Tuning an antibody Fv against an Arabidopsis prolamin-like protein

The target was an Arabidopsis prolamin-like domain-containing protein, possibly just one domain of it: MKLKQTKKNLCSRTNIDFIPGCFHALQLAYNKNYSRLTRNCCRAVFSLPTTCVLLVYPGKTYPITTFRLICIYSDPPPASSPSIL

The starting binder was this antibody Fv: VH: EVQLQESGPSLVKPSQTLSLTCSVTGDSVSDNFWSWIRKFPGNKLEYMGYIDFGGGTLYHPSLKSRISITRDTSKNQYYLQLNSVTTEDTATYYCASPRRHVWGAGTTVTVSS VL: DIVLTQSPATLSVTPGDSVSLSCRASQSVSTDLHWYQQKSHESPRLLIKYASTRLSGIPSRFSGSGSGTDFTLSINSVETEDFGMYFCQQIKAFPVTFGGGTKLEIK

Predicted starting complex, target first:
């Protein structure tokens, strides 16, 4: 028996996967690289229940509330820039 | 430049509802995240919660049953409502923009009979 | 909740002294820690973000260091305008929490 993934409620991927590059941006943010987060990706993060954890790699989860804090404290991209990159 | 200004009563009686307004200039309430933070006598700070740009909220667990943060995008304001206050809710209340690193000047609210 | 413990509670110094303020976290916050200054009758002012990044307009005598659980705010050659309260804030995990503060006062 593999040691359990400790969270009881995995976040749904649906809203994240709808936003191009968003899941990859969250994988980067798990590794402390916040450069790919966009406003739309963060909107998807805020659509998720606060009690869920996101599976970012096999066996690696992060509470959605931690991703919410990253979104809150990150600088927004300039309005004239392509934020999807 | 972003500016935040709190307004509301300075005195509230126990068991009543504390209602505060934060007026925002230099940024749109609908385009950012907005917080309420309070400082108790003795300089203890508590992050009360936030409202996001979609209108969703997250509250400190100890306040969850009593707190409401709302906004009015047409007035460019957001609000704190804290129900059933006690003297332990006496504090200076700040509105804040985490992403802009800006806090309001704070408003002191005393809960007393 | 992540508890931040600041020490000392009060630091009495003469202008020109150099000081270090400590903030310790009950669990790792990586570098997700901010430092604020609050002078009497003013709102808090962000000095250092993400443990070590000084905001534009903050004098170079302020510096921050540390990661994980142990963080330091250093003020090289304290000036009279530096007296007041200093708070650390962790933004790693909700709820966001603050340290109890260090009062920097004139000796």
């Amino acid at each position: 028996m593999k040691l359990k993934q400790t969270k009881k409620n995995l976040c749904s991927r649906t809203n994240i996967d709808f936003i191009p590059g968003c899941f990859h941006a969250l994988q980067l943010a798990y590794n402390k690289n916040y450069s790919r987060l966009t406003r739309n990706c963060c909107r998807a993060v805020f659509s998720l229940p606060t009690t869920c954890v996101l599976l970012v790699y096999p066996g690696k989860t992060y509470p959605i509330t931690t991703f919410r804090l990253i979104c809150i404290y990150s600088d927004p991209p300039p309005a004239s820039s392509p934020s999807i990159l | 430049e972003v500016q935040l200004q709190e307004s509301g009563p300075s005195l509230v009686k126990p068991s009543q509802t504390l209602s505060l307004t934060c007026s925002v200039t230099g940024d749109s309430v609908s385009d950012n995240f907005w917080s309420w933070i309070r400082k108790f006598p003795g300089n203890k700070l508590e992050y009360m919660g936030y409202i996001d740009f979609g209108g969703g909220t997250l509250y400190h667990p100890s306040l969850k049953s009593r707190i409401s943060i709302t906004r009015d995008t047409s007035k460019n304001q957001y609000y704190l409502q804290l129900n059933s206050v006690t003297t332990e809710d006496t504090a200076t209340y700040y509105c804040a923009s985490p992403r802009r690193h800006v806090w309001g000047a704070g408003t002191t609210v005393t809960v007393s009979s | 909740d992540i508890v931040l413990t600041q020490s000392p509670a009060t630091l009495s110094v003469t202008p020109g002294d150099s000081v270090s303020l400590s903030c310790r976290a009950s669990q790792s916050v990586s570098t997700d820690l901010h430092w604020y200054q609050q002078k009497s009758h003013e709102s808090p002012r962000l000095l250092i973000k993400y443990a070590s990044t000084r905001l534009s307009g903050i004098p170079s005598r302020f510096s921050g260091s540390g990661s994980g659980t142990d963080f330091t705010l250093s003020i090289n050659s304290v000036e009279t305008e530096d007296f007041g309260m200093y708070f650390c804030q962790q933004i790693k995990a909700f709820p966001v929490t603050f340290g109890g503060g260090t009062k920097l006062e004139i000796k």

The site was mostly helical. The target's Phe46, Leu69, Ile72 and Tyr73 offered hydrophobic surface, with charges nearby at Lys32, Arg39, Arg43, Arg68 and Asp75. Binder residues carry a VH or VL label, and numbering runs sequentially along each chain. All structures and binding effects here were computed, not measured.

1. With VH L58E in place, the binder was predicted to bind better. In CDR-H2, leucine had rested against the target's Thr50. Glutamate kept that contact, reached Thr65 and formed a salt bridge with Arg68. VH Asp52 also paired with that arginine, while VH Tyr50 left the target's Phe46. Matching the positive charge probably drove the gain, and this design became the baseline.

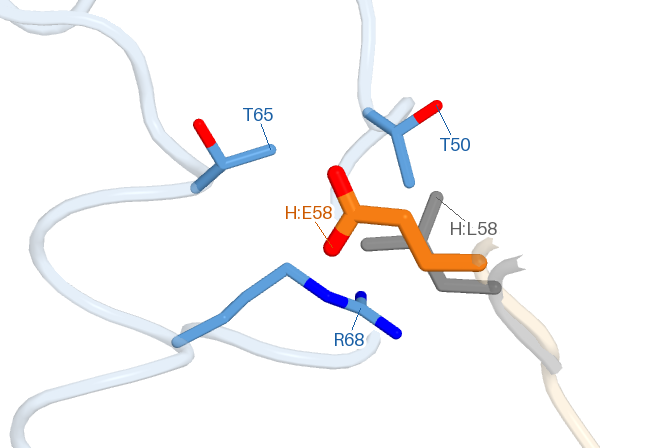
VH L58E, with the old side chain in gray, the new one in orange and target Thr50, Thr65 and Arg68 in blue. Only one of the repeated predictions is pictured each time, with dashes for its possible hydrogen bonds; only those that persist from model to model count as bonds in the text.

2. VH F33L made the modelled binder far less sticky. Leucine in CDR-H1 still touched the target's Phe46 and Ile72, but the pose shifted. VH Tyr50 and Asp52 lost their bonds to target Arg68, and VH Glu58 left target Thr65. The cost seemed to lie in that wider rearrangement, and the mutation was dropped.

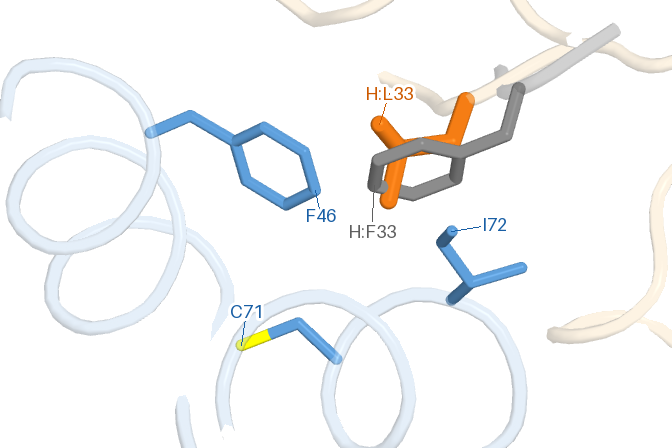
VH F33L beside target Phe46, Cys71 and Ile72.

3. For VL S30Y, the prediction was much weaker binding than the baseline. The CDR-L1 serine had only grazed the target's Lys32, and with tyrosine the complex could not be placed reliably. A large ring may not have fitted there, so serine stayed.

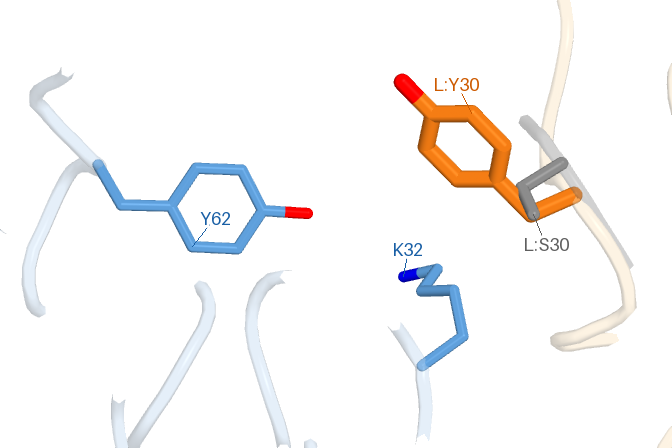
VL S30Y beside target Lys32 and Tyr62.

4. The VL Y50F variant was expected to bind about equally well. Removing the hydroxyl in CDR-L2 traded a hydrogen bond to the backbone of target Tyr73 for packing against the same residue. The exchange looked even, and the baseline stood.

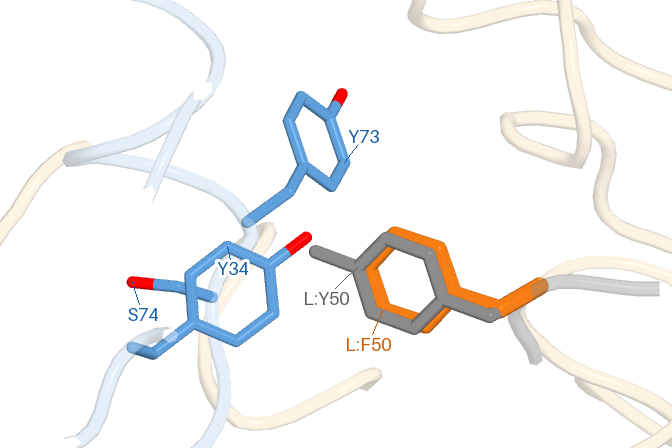
VL Y50F with target Tyr34, Tyr73 and Ser74.

5. VL D32K sent predicted binding downward. The CDR-L1 aspartate had formed a salt bridge with the target's Lys32. The new lysine instead hydrogen-bonded to target Tyr34 and touched Ile70. Several VH contacts changed too, including loss of the bridge from VH Asp52 to target Arg68. Replacing an attractive pair with like charges probably hurt, and aspartate was retained.

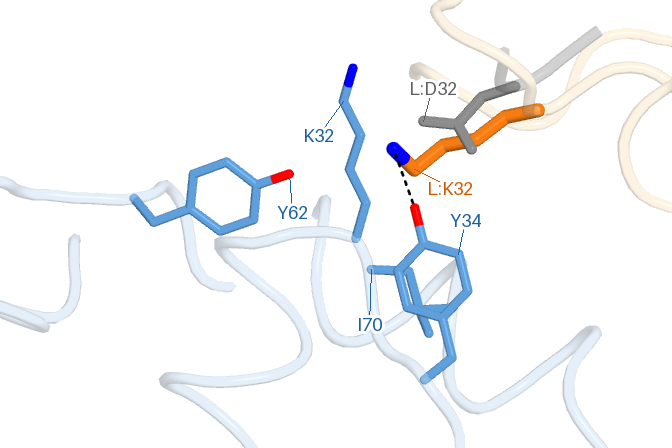
VL D32K among target Lys32, Tyr34, Tyr62 and Ile70.

6. With VH Y50E in place, computed binding was about the same. In CDR-H2, a hydrogen bond to target Arg68 became a salt bridge, and packing on Ile72 survived. VH Glu58 gained a hydrogen bond to target Thr50, while VL Phe94 left target Leu69. Either side chain apparently served the arginine, and the baseline kept tyrosine.

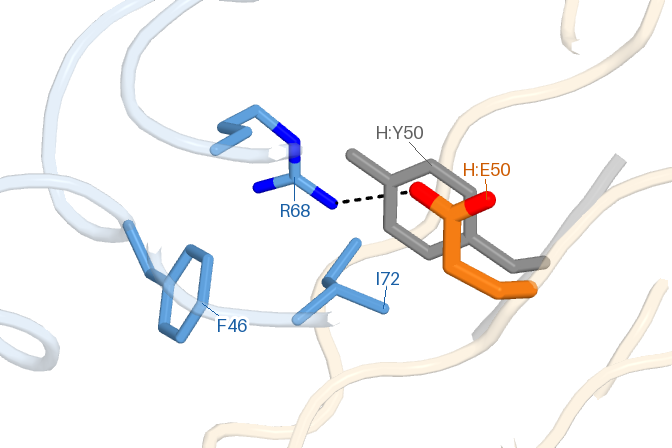
VH Y50E with target Phe46, Arg68 and Ile72.

7. VH P98M rendered the binder less sticky in the model. The CDR-H3 proline had lain against both Ile72 and Tyr73 of the target, whereas methionine held only Tyr73. Neighboring VH Arg99 lost its salt bridge to target Asp75, and new packing elsewhere did not compensate. Proline's compact, rigid ring may have set the loop's shape, and it stayed.

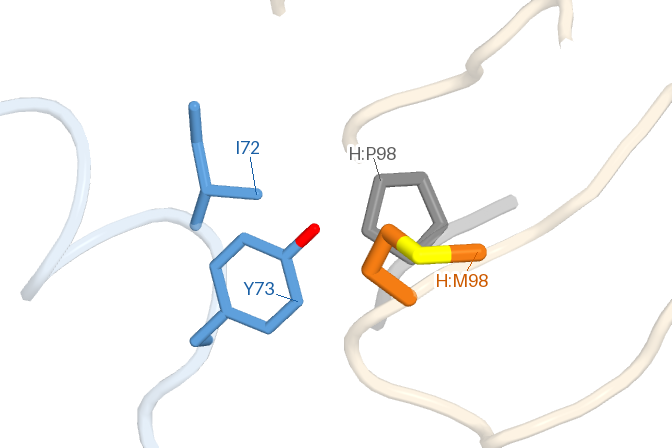
VH P98M beside target Ile72 and Tyr73.

8. For VL F94V, predicted binding was essentially unchanged from the baseline. Valine in CDR-L3 preserved the contact with target Leu69 and added Thr65, which VH Glu58 stopped touching. A smaller hydrophobic group seemed sufficient, but the mutation was not carried forward.

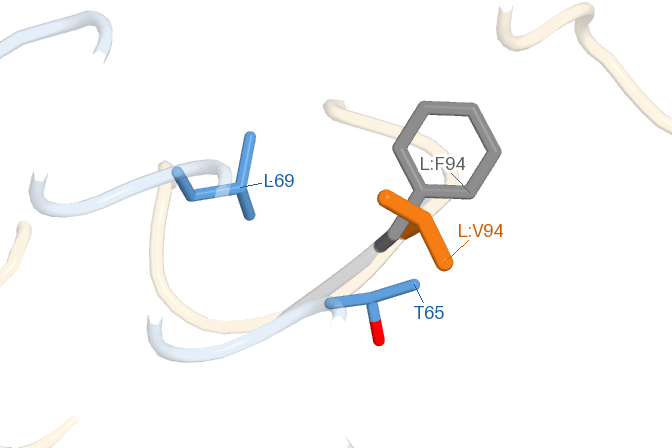
VL F94V with target Thr65 and Leu69.

9. The VL S30W variant was predicted to bind far worse and was set aside. Where serine had brushed the target's Lys32, tryptophan gave no dependable pose. This echoed tyrosine and suggested a limit on bulk, though there were no contacts to confirm it.

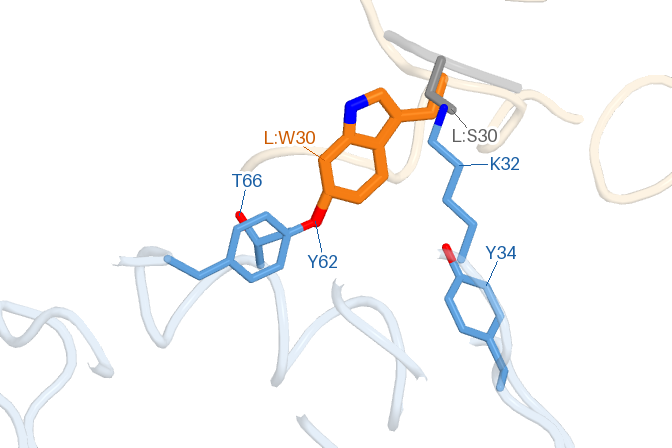
VL S30W among target Lys32, Tyr34, Tyr62 and Thr66.

10. VH P98F pushed computed binding sharply downward. No trustworthy arrangement replaced proline's fit against target Ile72 and Tyr73. Hydrophobic character alone was apparently not enough here, and the baseline held.

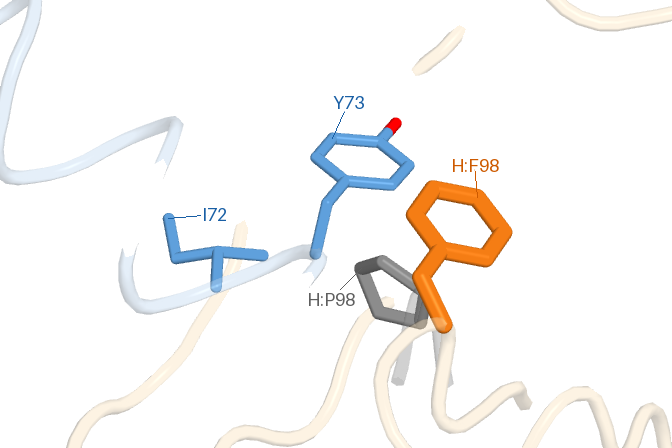
VH P98F beside target Ile72 and Tyr73.

11. With VH P98R in place, the binder was expected to bind far worse. Its pose was uncertain, and a long, charged side chain seemed a poor match for the hydrophobic surface that proline had covered. All three replacements were larger and freed the backbone, so either size or loop shape could explain the losses. Proline remained.

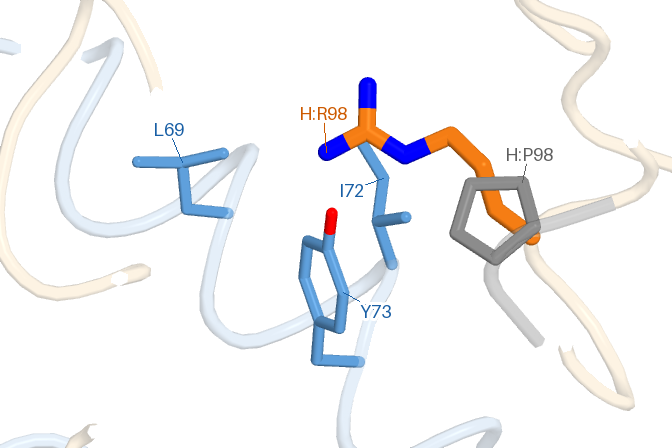
VH P98R with target Leu69, Ile72 and Tyr73.

12. VH F53G left the modelled binder about as sticky as before. The CDR-H2 ring had leaned on the target's Arg43 and Phe46, while glycine made no lasting contact. VL His34 also left target Tyr73. That packing apparently contributed little overall, though the baseline kept phenylalanine.

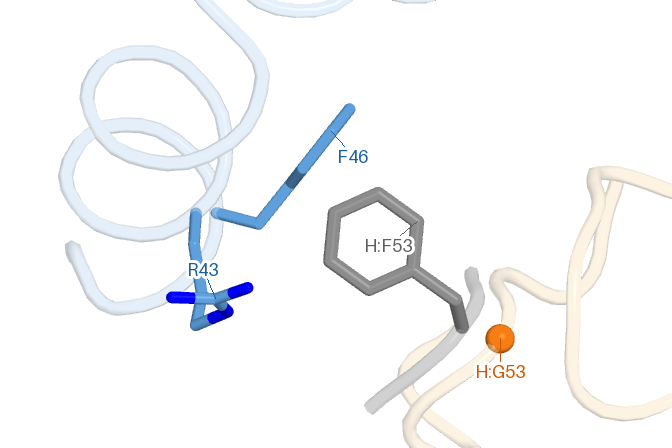
VH F53G beside target Arg43 and Phe46.

13. For VH D52F, predicted binding improved on the baseline. This CDR-H2 position stayed against target Phe46 but gave up its salt bridge to Arg68. VH Tyr50 also lost its bond to that arginine and returned to Phe46. VH Phe53 moved from target Phe46 to Arg39, and VH Phe33 reached target Cys71. Aromatic packing plausibly outweighed the lost polar bonds, with VH Glu58 still serving Arg68. The mutation was kept.

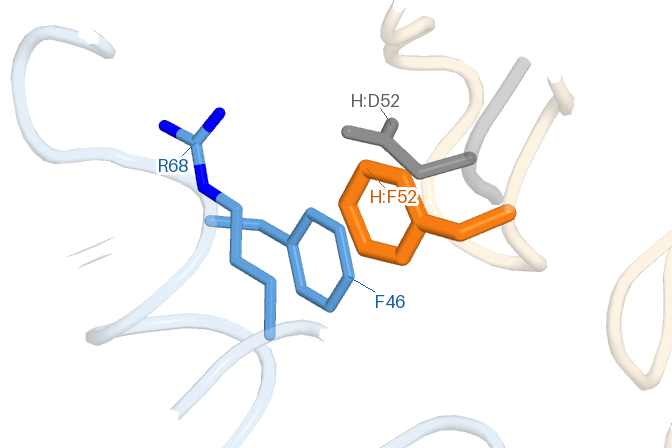
VH D52F with target Phe46 and Arg68.

14. The VH F33T variant was predicted to bind better and became the baseline. Phenylalanine had touched the target's Phe46, Cys71 and Ile72, whereas threonine kept only Ile72. Meanwhile, VH Phe52 spread onto target Cys42 and Arg43. VH Arg99 lost two hydrogen bonds to the target's backbone but packed against Asp75, which lost its bridge to VL Lys49. The smaller residue may have let VH Phe52 settle. Leucine had been tried alongside VH Asp52, so either side chain or context could explain the contrast.

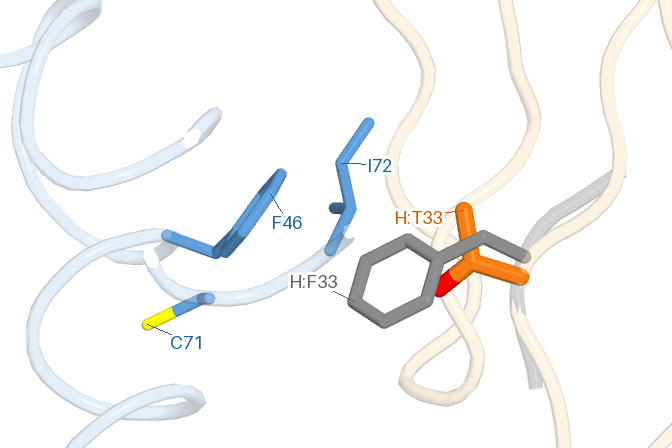
VH F33T beside target Phe46, Cys71 and Ile72.

15. VL Y50F, tried on this newer baseline, moved predicted binding in neither direction. Tyrosine had only skimmed the target's Tyr34, Tyr73 and Ser74, and phenylalanine skimmed Tyr34 alone. The hydroxyl again seemed dispensable, and the baseline stood.

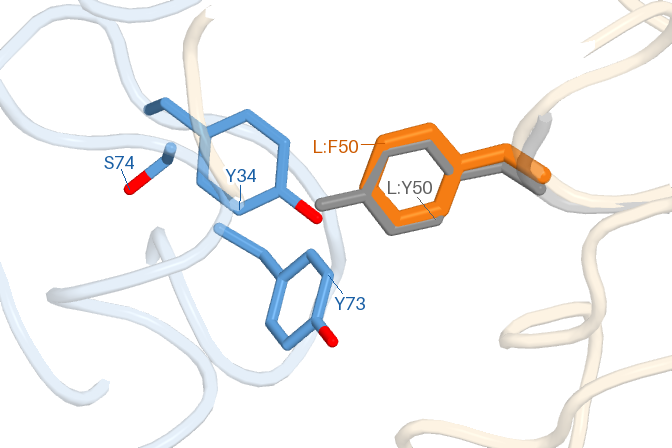
VL Y50F with target Tyr34, Tyr73 and Ser74.

The best design carried VH L58E, D52F and F33T, had a confidently modelled interface and was predicted to bind far better than the start: VH: EVQLQESGPSLVKPSQTLSLTCSVTGDSVSDNTWSWIRKFPGNKLEYMGYIFFGGGTEYHPSLKSRISITRDTSKNQYYLQLNSVTTEDTATYYCASPRRHVWGAGTTVTVSS VL: DIVLTQSPATLSVTPGDSVSLSCRASQSVSTDLHWYQQKSHESPRLLIKYASTRLSGIPSRFSGSGSGTDFTLSINSVETEDFGMYFCQQIKAFPVTFGGGTKLEIK

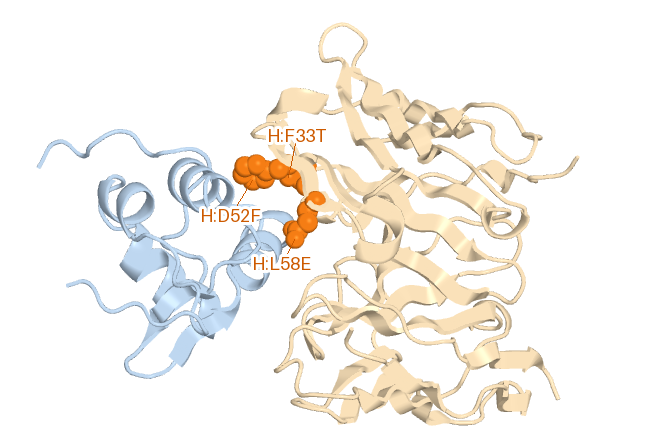
The final complex, with the target in pale blue, the binder in pale orange and the side chains changed from the start as orange spheres.

For this target, the predictions favored an acid at VH 58 to meet the target's Arg68, and an aromatic ring at VH 52 against its Cys42, Arg43 and Phe46. Alongside that ring, they preferred a small threonine at VH 33. They also favored keeping proline at VH 98 against target Ile72 and Tyr73, and aspartate at VL 32 opposite target Lys32. VL Gln89 and Ile91 met target Tyr73, VL Val96 met Leu69 and VH Arg99 paired with Asp75, though none of these was varied.

VH 50, VH 53, VL 50 and VL 94 tolerated the substitutions tried. The changes to avoid, by these predictions, were large aromatics at VL 30, a positive charge at VL 32, bulkier replacements for VH Pro98, and leucine at VH 33, at least while VH 52 was aspartate.